User: The target is a CGCGG family rSAM-modified RiPP protein from Halobacteria: MTTDSRPADHDRETPDSATDRVHDTSWSANLEHPRHAADRDLVVSEAVAAVEHTTAGHHVNLVTHGDHGHPETYLYDALAERFDGVAYEYVEQCGCGGHVTRVYVE
The starting nanobody is: EVQLVESGGGLVQPGGSLRLSCAASGVTFRDYAMGWFRQAPGKGREFVATHSYIRNYYRTNYADSVKGRFTISRDNAGNSVYLQMNSLRAEDTAVYYCLFRRLFVFRGGSRPSYWGQGTQVTVSS
Where do they meet?

Model: The site spans a target helix carrying Glu72, Tyr76, Asp77 and Ala80, the strand from Val86 to Gln93, and neighbouring residues. The binder's CDR3 lies along helix and strand, with CDR2 near target Glu89. Numbering is sequential along each chain. All structures and effects here are computed, with the interface assessed by prediction rather than measurement.

User: What does Y53I+F104I+V105L do?

Model: It is expected to enhance affinity and becomes the baseline. In CDR3, Leu105 keeps valine's backbone hydrogen bonds and extends its packing from target Ala80 and Tyr88 to Leu79, Phe83 and Val86, plausibly filling a hydrophobic patch better. Binder Ile104 loses phenylalanine's contact with target Val86, and CDR2 position 53 makes no steady contact either way.

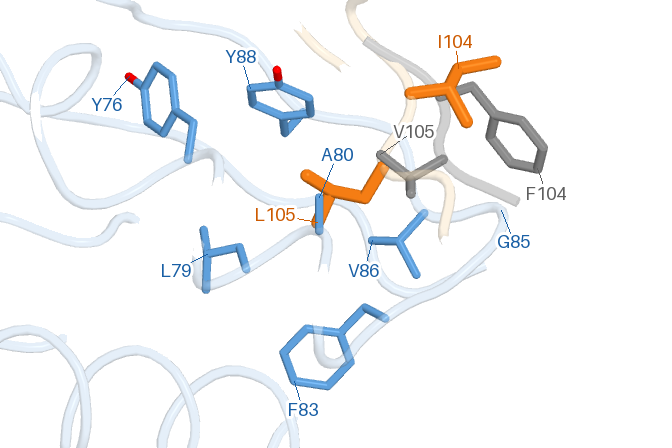
V105L and F104I near target Leu79, Phe83, Val86 and Tyr88, with old side chains gray, new ones orange and target residues blue. Each close-up shows one of several predicted models, with close polar atoms joined by dashes; some don't hold up in repeat predictions, and the text doesn't count them.

User: And reverting two of those, I104F+L105V?

Model: Affinity is expected to fall, so the baseline stays. Binder Phe104 touches more of the target, but Val105 loses target Leu79 and Phe83. Since Ile53 remains, the Ile104 and Leu105 pair evidently matters.

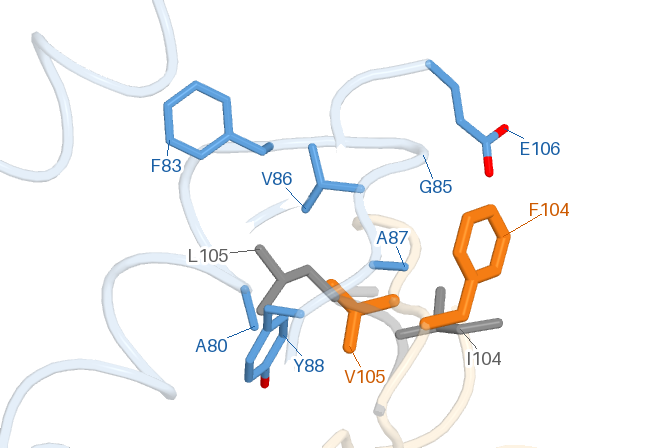
L105V and I104F beside target Ala80, Phe83, Val86 and Ala87.

User: How about R101K+R107K+S113D?

Model: This CDR3 candidate is predicted to be severely damaging. Arg101 forms salt bridges with target Glu72 and Asp77 and a hydrogen bond to Tyr88, whereas lysine only grazes Tyr88, suggesting that charge alone is insufficient. Lys107 retains a backbone bond to target Asp84, while Asp113 loses serine's light contact with the acidic helix.

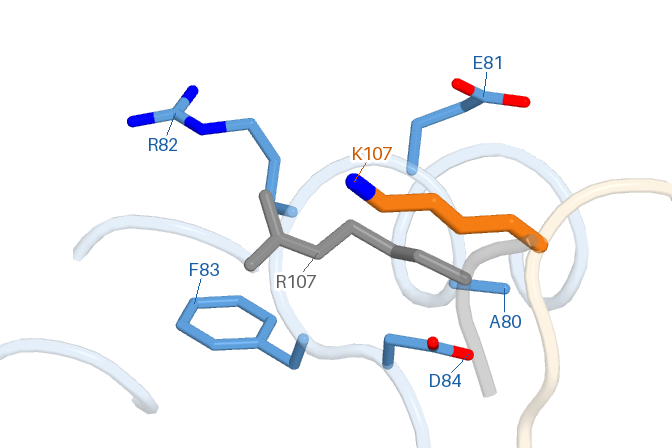
R107K beside target Glu81, Arg82, Phe83 and Asp84.

User: What about Y57R+G108R?

Model: The pair is predicted to be advantageous and becomes the baseline. In CDR2, Arg57 replaces tyrosine's hydrogen bond to target Glu89 with a salt bridge, and also bonds to target Tyr104. CDR3's Arg108 only brushes target Asp84, making Arg57 the likelier contributor, though neither is isolated.

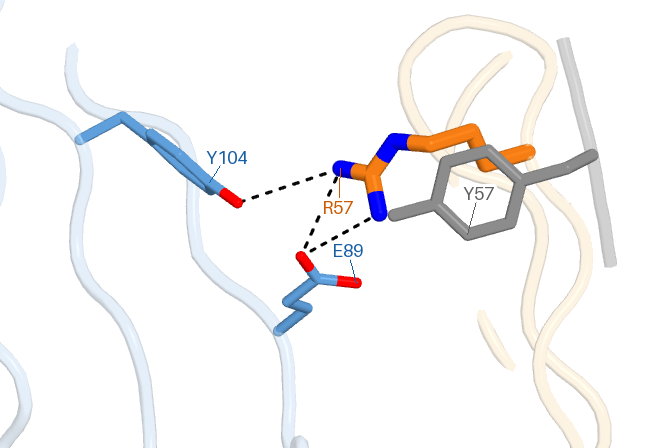
Y57R with target Glu89 and Tyr104.

User: R59M+S113L?

Model: These substitutions are expected to reduce affinity sharply. No reliable pose emerges, so the explanation is tentative: they remove CDR2 Arg59's salt bridge to target Glu89 and Ser113's hydrogen bond to target Asp77.

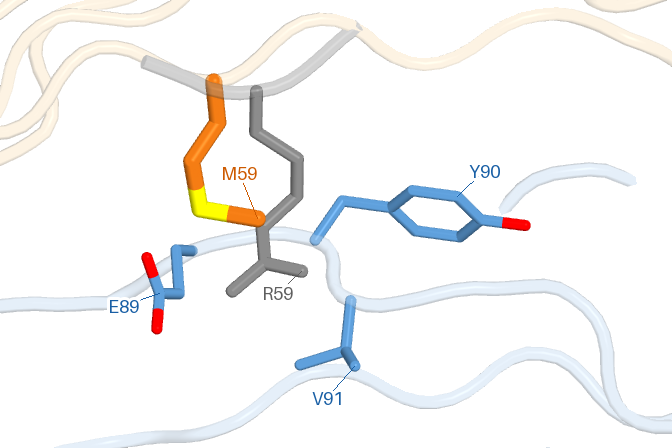
R59M beside target Glu89, Tyr90 and Val91.

User: What happens with L105D+F106S+R107K?

Model: The candidate is predicted to be damaging. Asp105 keeps the backbone bonds but gives up leucine's packing, and a carboxylate probably suits that hydrophobic patch poorly. Lys107 loses arginine's salt bridge to target Asp84, and binder position 106 goes from marginal contact to nothing steady.

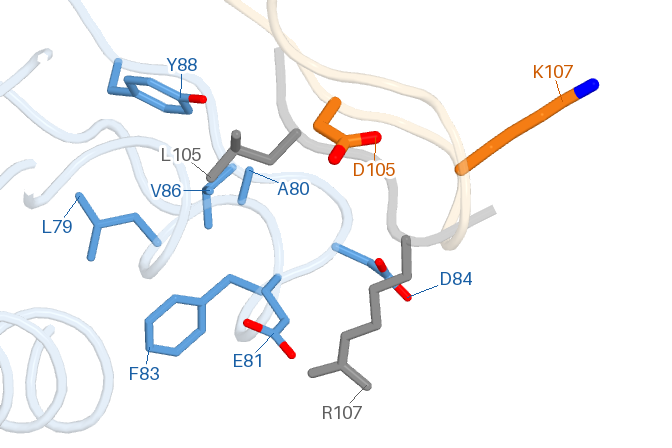
L105D and R107K near target Leu79, Phe83, Asp84 and Tyr88.

User: And I54P+I104V+S113D?

Model: A large loss of affinity is expected, and the pose is uncertain. Binder Ile54 normally rests against target Tyr88 and Glu89, and Ile104 against target Ala87. Proline may distort CDR2, while Asp113 would put a negative charge where serine bonds to target Asp77.

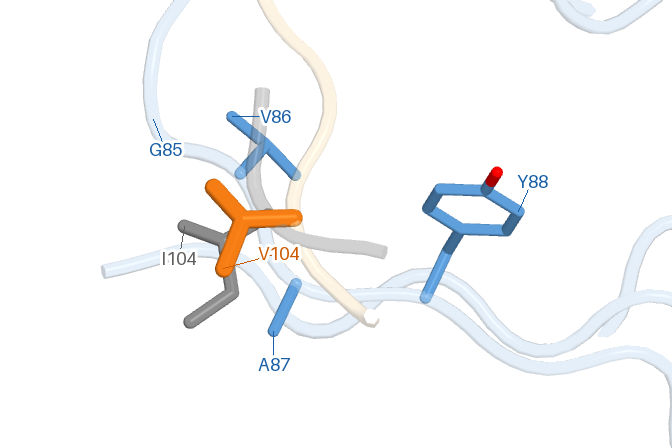
I104V beside target Gly85, Val86, Ala87 and Tyr88.

User: How does R101Y+L103K fare?

Model: It is predicted to be highly damaging, with no dependable pose. Tyrosine cannot reproduce Arg101's salt bridges, and lysine puts a charge where binder Leu103 lies against target Tyr88. Either could be responsible.

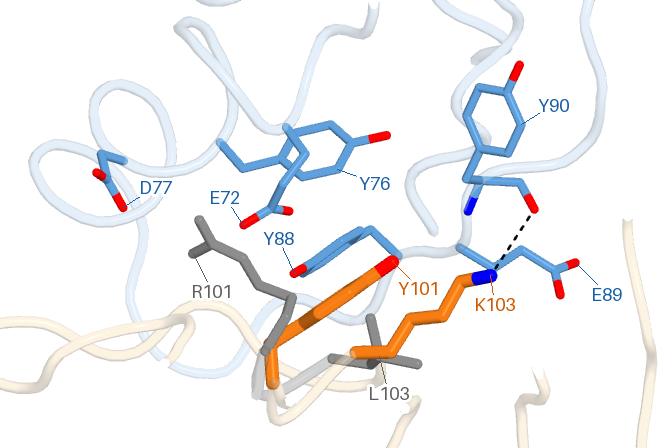
R101Y and L103K near target Glu72, Asp77 and Tyr88.

User: What about swapping isomers, L103I+I104L?

Model: The swap is expected to reduce affinity greatly. Binder position 103 loses its backbone hydrogen bond to target Tyr88, position 104 loses its packing on target Ala87, and both now merely skim the strand. Side-chain shape seems to matter here.

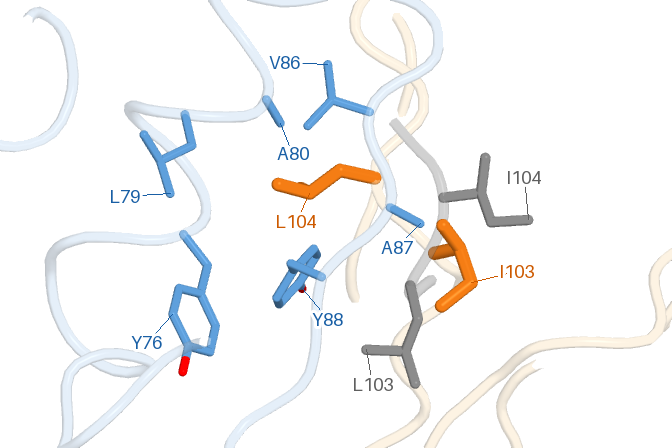
I104L and L103I near target Val86, Ala87 and Tyr88.

User: R59Y+L99E?

Model: Heavy damage is predicted, and the binder cannot be placed confidently. Arg59's salt bridge to target Glu89 is removed, and CDR3's Leu99, which contacts target Glu72, becomes an acid that may repel it.

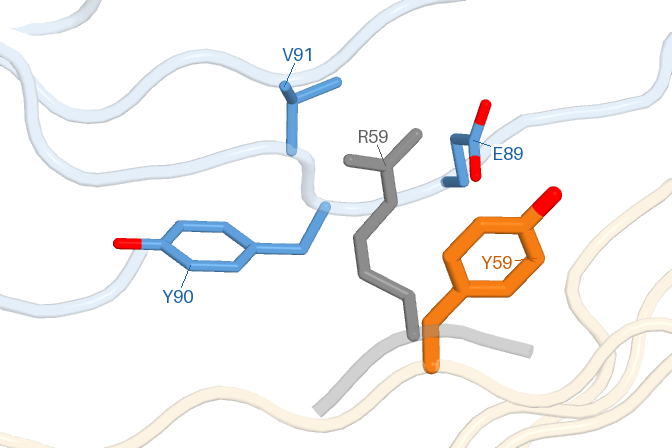
R59Y laid onto the earlier design's pose, beside target Glu89, Tyr90 and Val91.

User: And I54L+F106R?

Model: This candidate is expected to enhance affinity and becomes the baseline. Binder Leu54 keeps target Glu89 and trades Tyr88 for target Tyr104. Arg106, like the phenylalanine before it, makes only glancing contact, though its charge may suit target Asp84. Binder Arg108 also settles against target Glu81 and Arg82, so the credit is hard to assign.

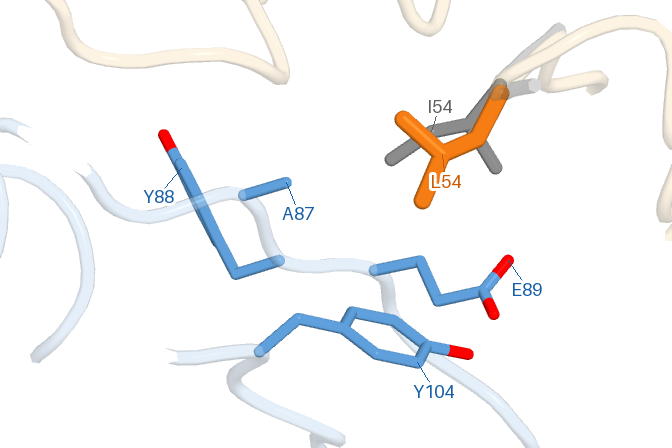
I54L near target Tyr88, Glu89 and Tyr104.

User: What does L103I+R106L do?

Model: Expected affinity drops steeply. Ile103 retains the backbone bond to target Tyr88, and Leu106 is as peripheral as arginine. Binder Arg57 loses its bond to target Tyr104, but the contacts hardly explain so large a drop.

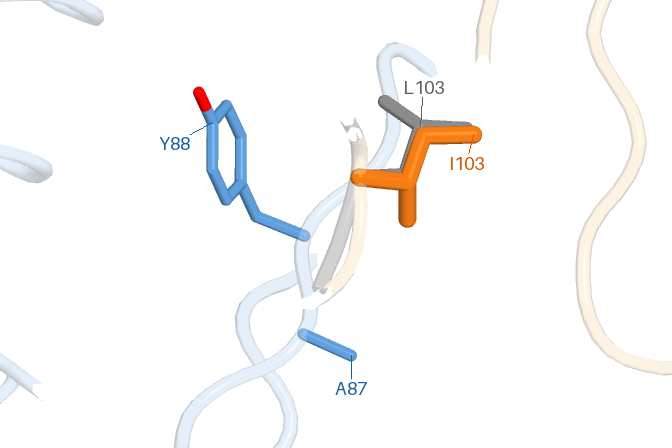
L103I beside target Ala87 and Tyr88.

User: How about L103F+P112Y?

Model: These are predicted to be strongly damaging. Phe103 adds packing on target Tyr88 and Glu89, and CDR3's Tyr112 adds a hydrogen bond to target Asp77. However, CDR2 loses its links to target Tyr104 and Glu106, so the bulkier residues may shift the binder.

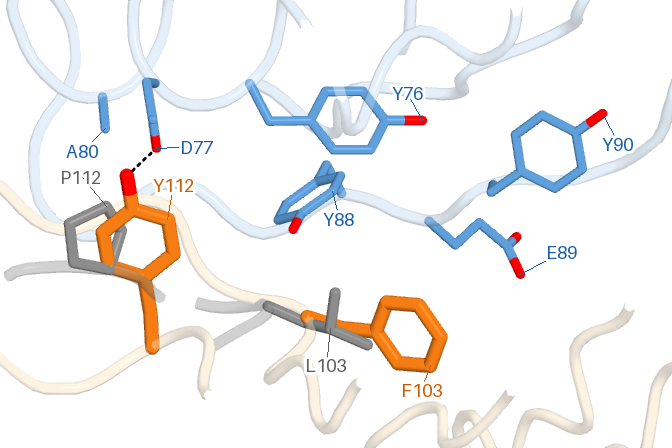
L103F and P112Y near target Asp77, Ala80, Tyr88 and Glu89.

User: R101Y+R106N?

Model: The pair is expected to reduce affinity substantially. Tyr101 preserves arginine's packing but loses both salt bridges and the hydrogen bond to target Tyr88, the likely cost. Asn106 stays at the margin, and binder Arg108 loses target Glu81 and Arg82.

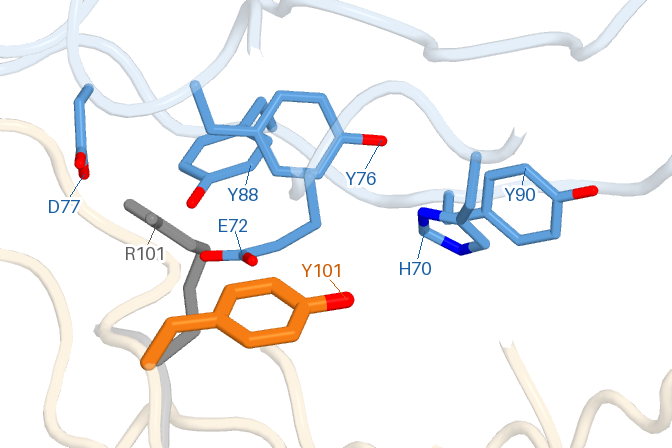
R101Y among target Glu72, Tyr76, Asp77 and Tyr88.

User: And R101F+S113N?

Model: It is predicted to be very damaging. Phe101 still lies against target Tyr76 and Tyr88 but cannot pair with the acids. Asn113 bonds to target Glu72 as well as Asp77, apparently without compensating.

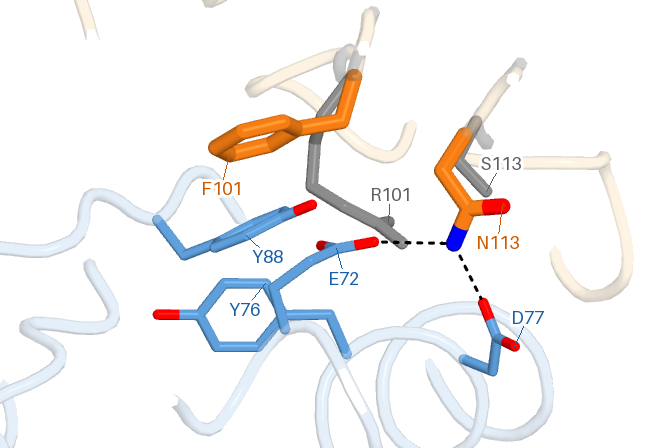
R101F and S113N near target Glu72, Tyr76, Asp77 and Tyr88.

User: What about R101P+R106K+R107L?

Model: A major fall in affinity is expected, with no trustworthy pose. Binder positions 106 and 107 have only slight contacts to lose, so suspicion falls on proline, which removes Arg101's network and may bend CDR3.

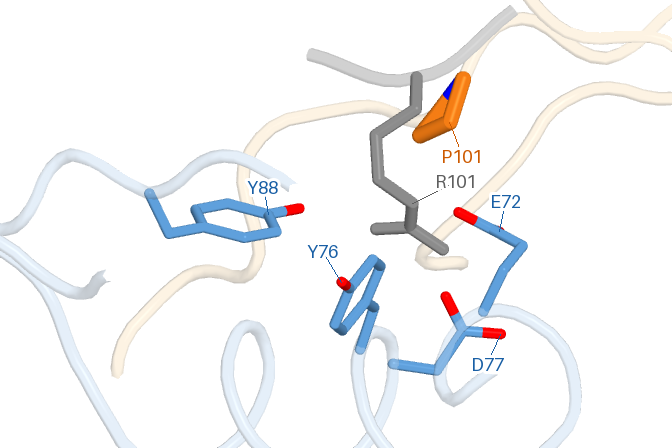
R101P laid onto the earlier design's pose, near target Glu72, Asp77 and Tyr88.

User: And L99M+R102Q?

Model: This is predicted to be tolerated, with about the same affinity, and the baseline stays. Met99 contacts target Glu72 as leucine does. Binder position 102 bonds to target Tyr88 through its backbone, which glutamine preserves.

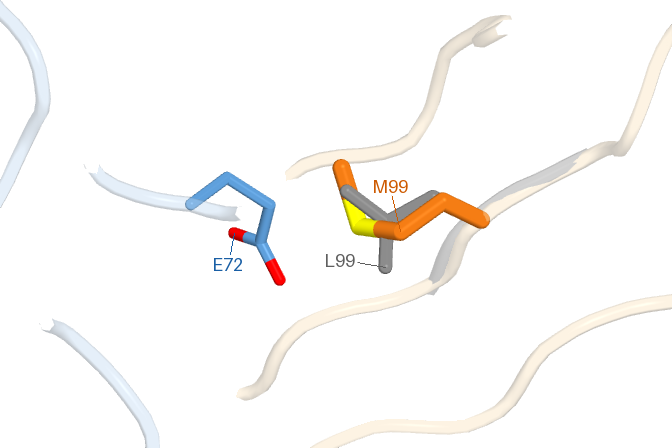
L99M beside target Glu72.

User: Which design comes out best?

Model: The baseline carrying Y53I+I54L+Y57R+F104I+V105L+F106R+G108R has a confidently modelled interface and is expected to enhance affinity greatly over the start.
Its sequence is: EVQLVESGGGLVQPGGSLRLSCAASGVTFRDYAMGWFRQAPGKGREFVATHSILRNRYRTNYADSVKGRFTISRDNAGNSVYLQMNSLRAEDTAVYYCLFRRLILRRRGSRPSYWGQGTQVTVSS

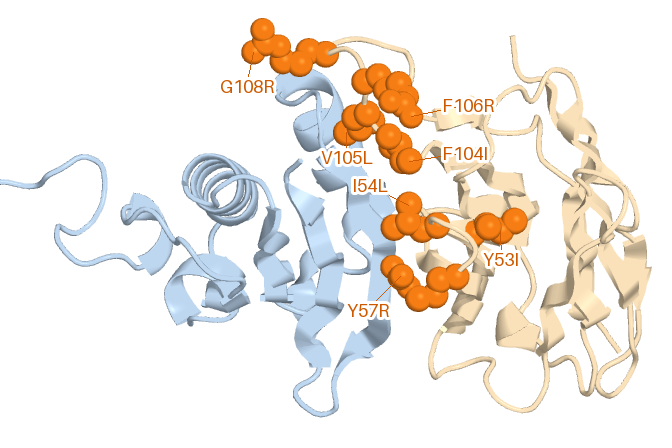
The final complex, with target pale blue, binder pale orange and side chains differing from the start as orange spheres.

User: What does this target want from a binder?

Model: The predictions favor arginines facing its acids: binder Arg101 at target Glu72 and Asp77, and binder Arg57 and Arg59 at target Glu89. They also favor CDR3 backbone bonds to target Gly85, Val86 and Tyr88, with binder Leu103, Ile104 and a hydrophobic Leu105 between helix and strand. Binder Leu54 rests on target Tyr104, Ser113 bonds to target Asp77, and framework Phe37, Phe47 and Trp115 cover target His70 and Glu72.

The predictions argue against acids at binder positions 99, 105 and 113, and against replacing Arg59, Arg101 or Leu103. Those substitutions always come with others, so their individual costs remain inferences.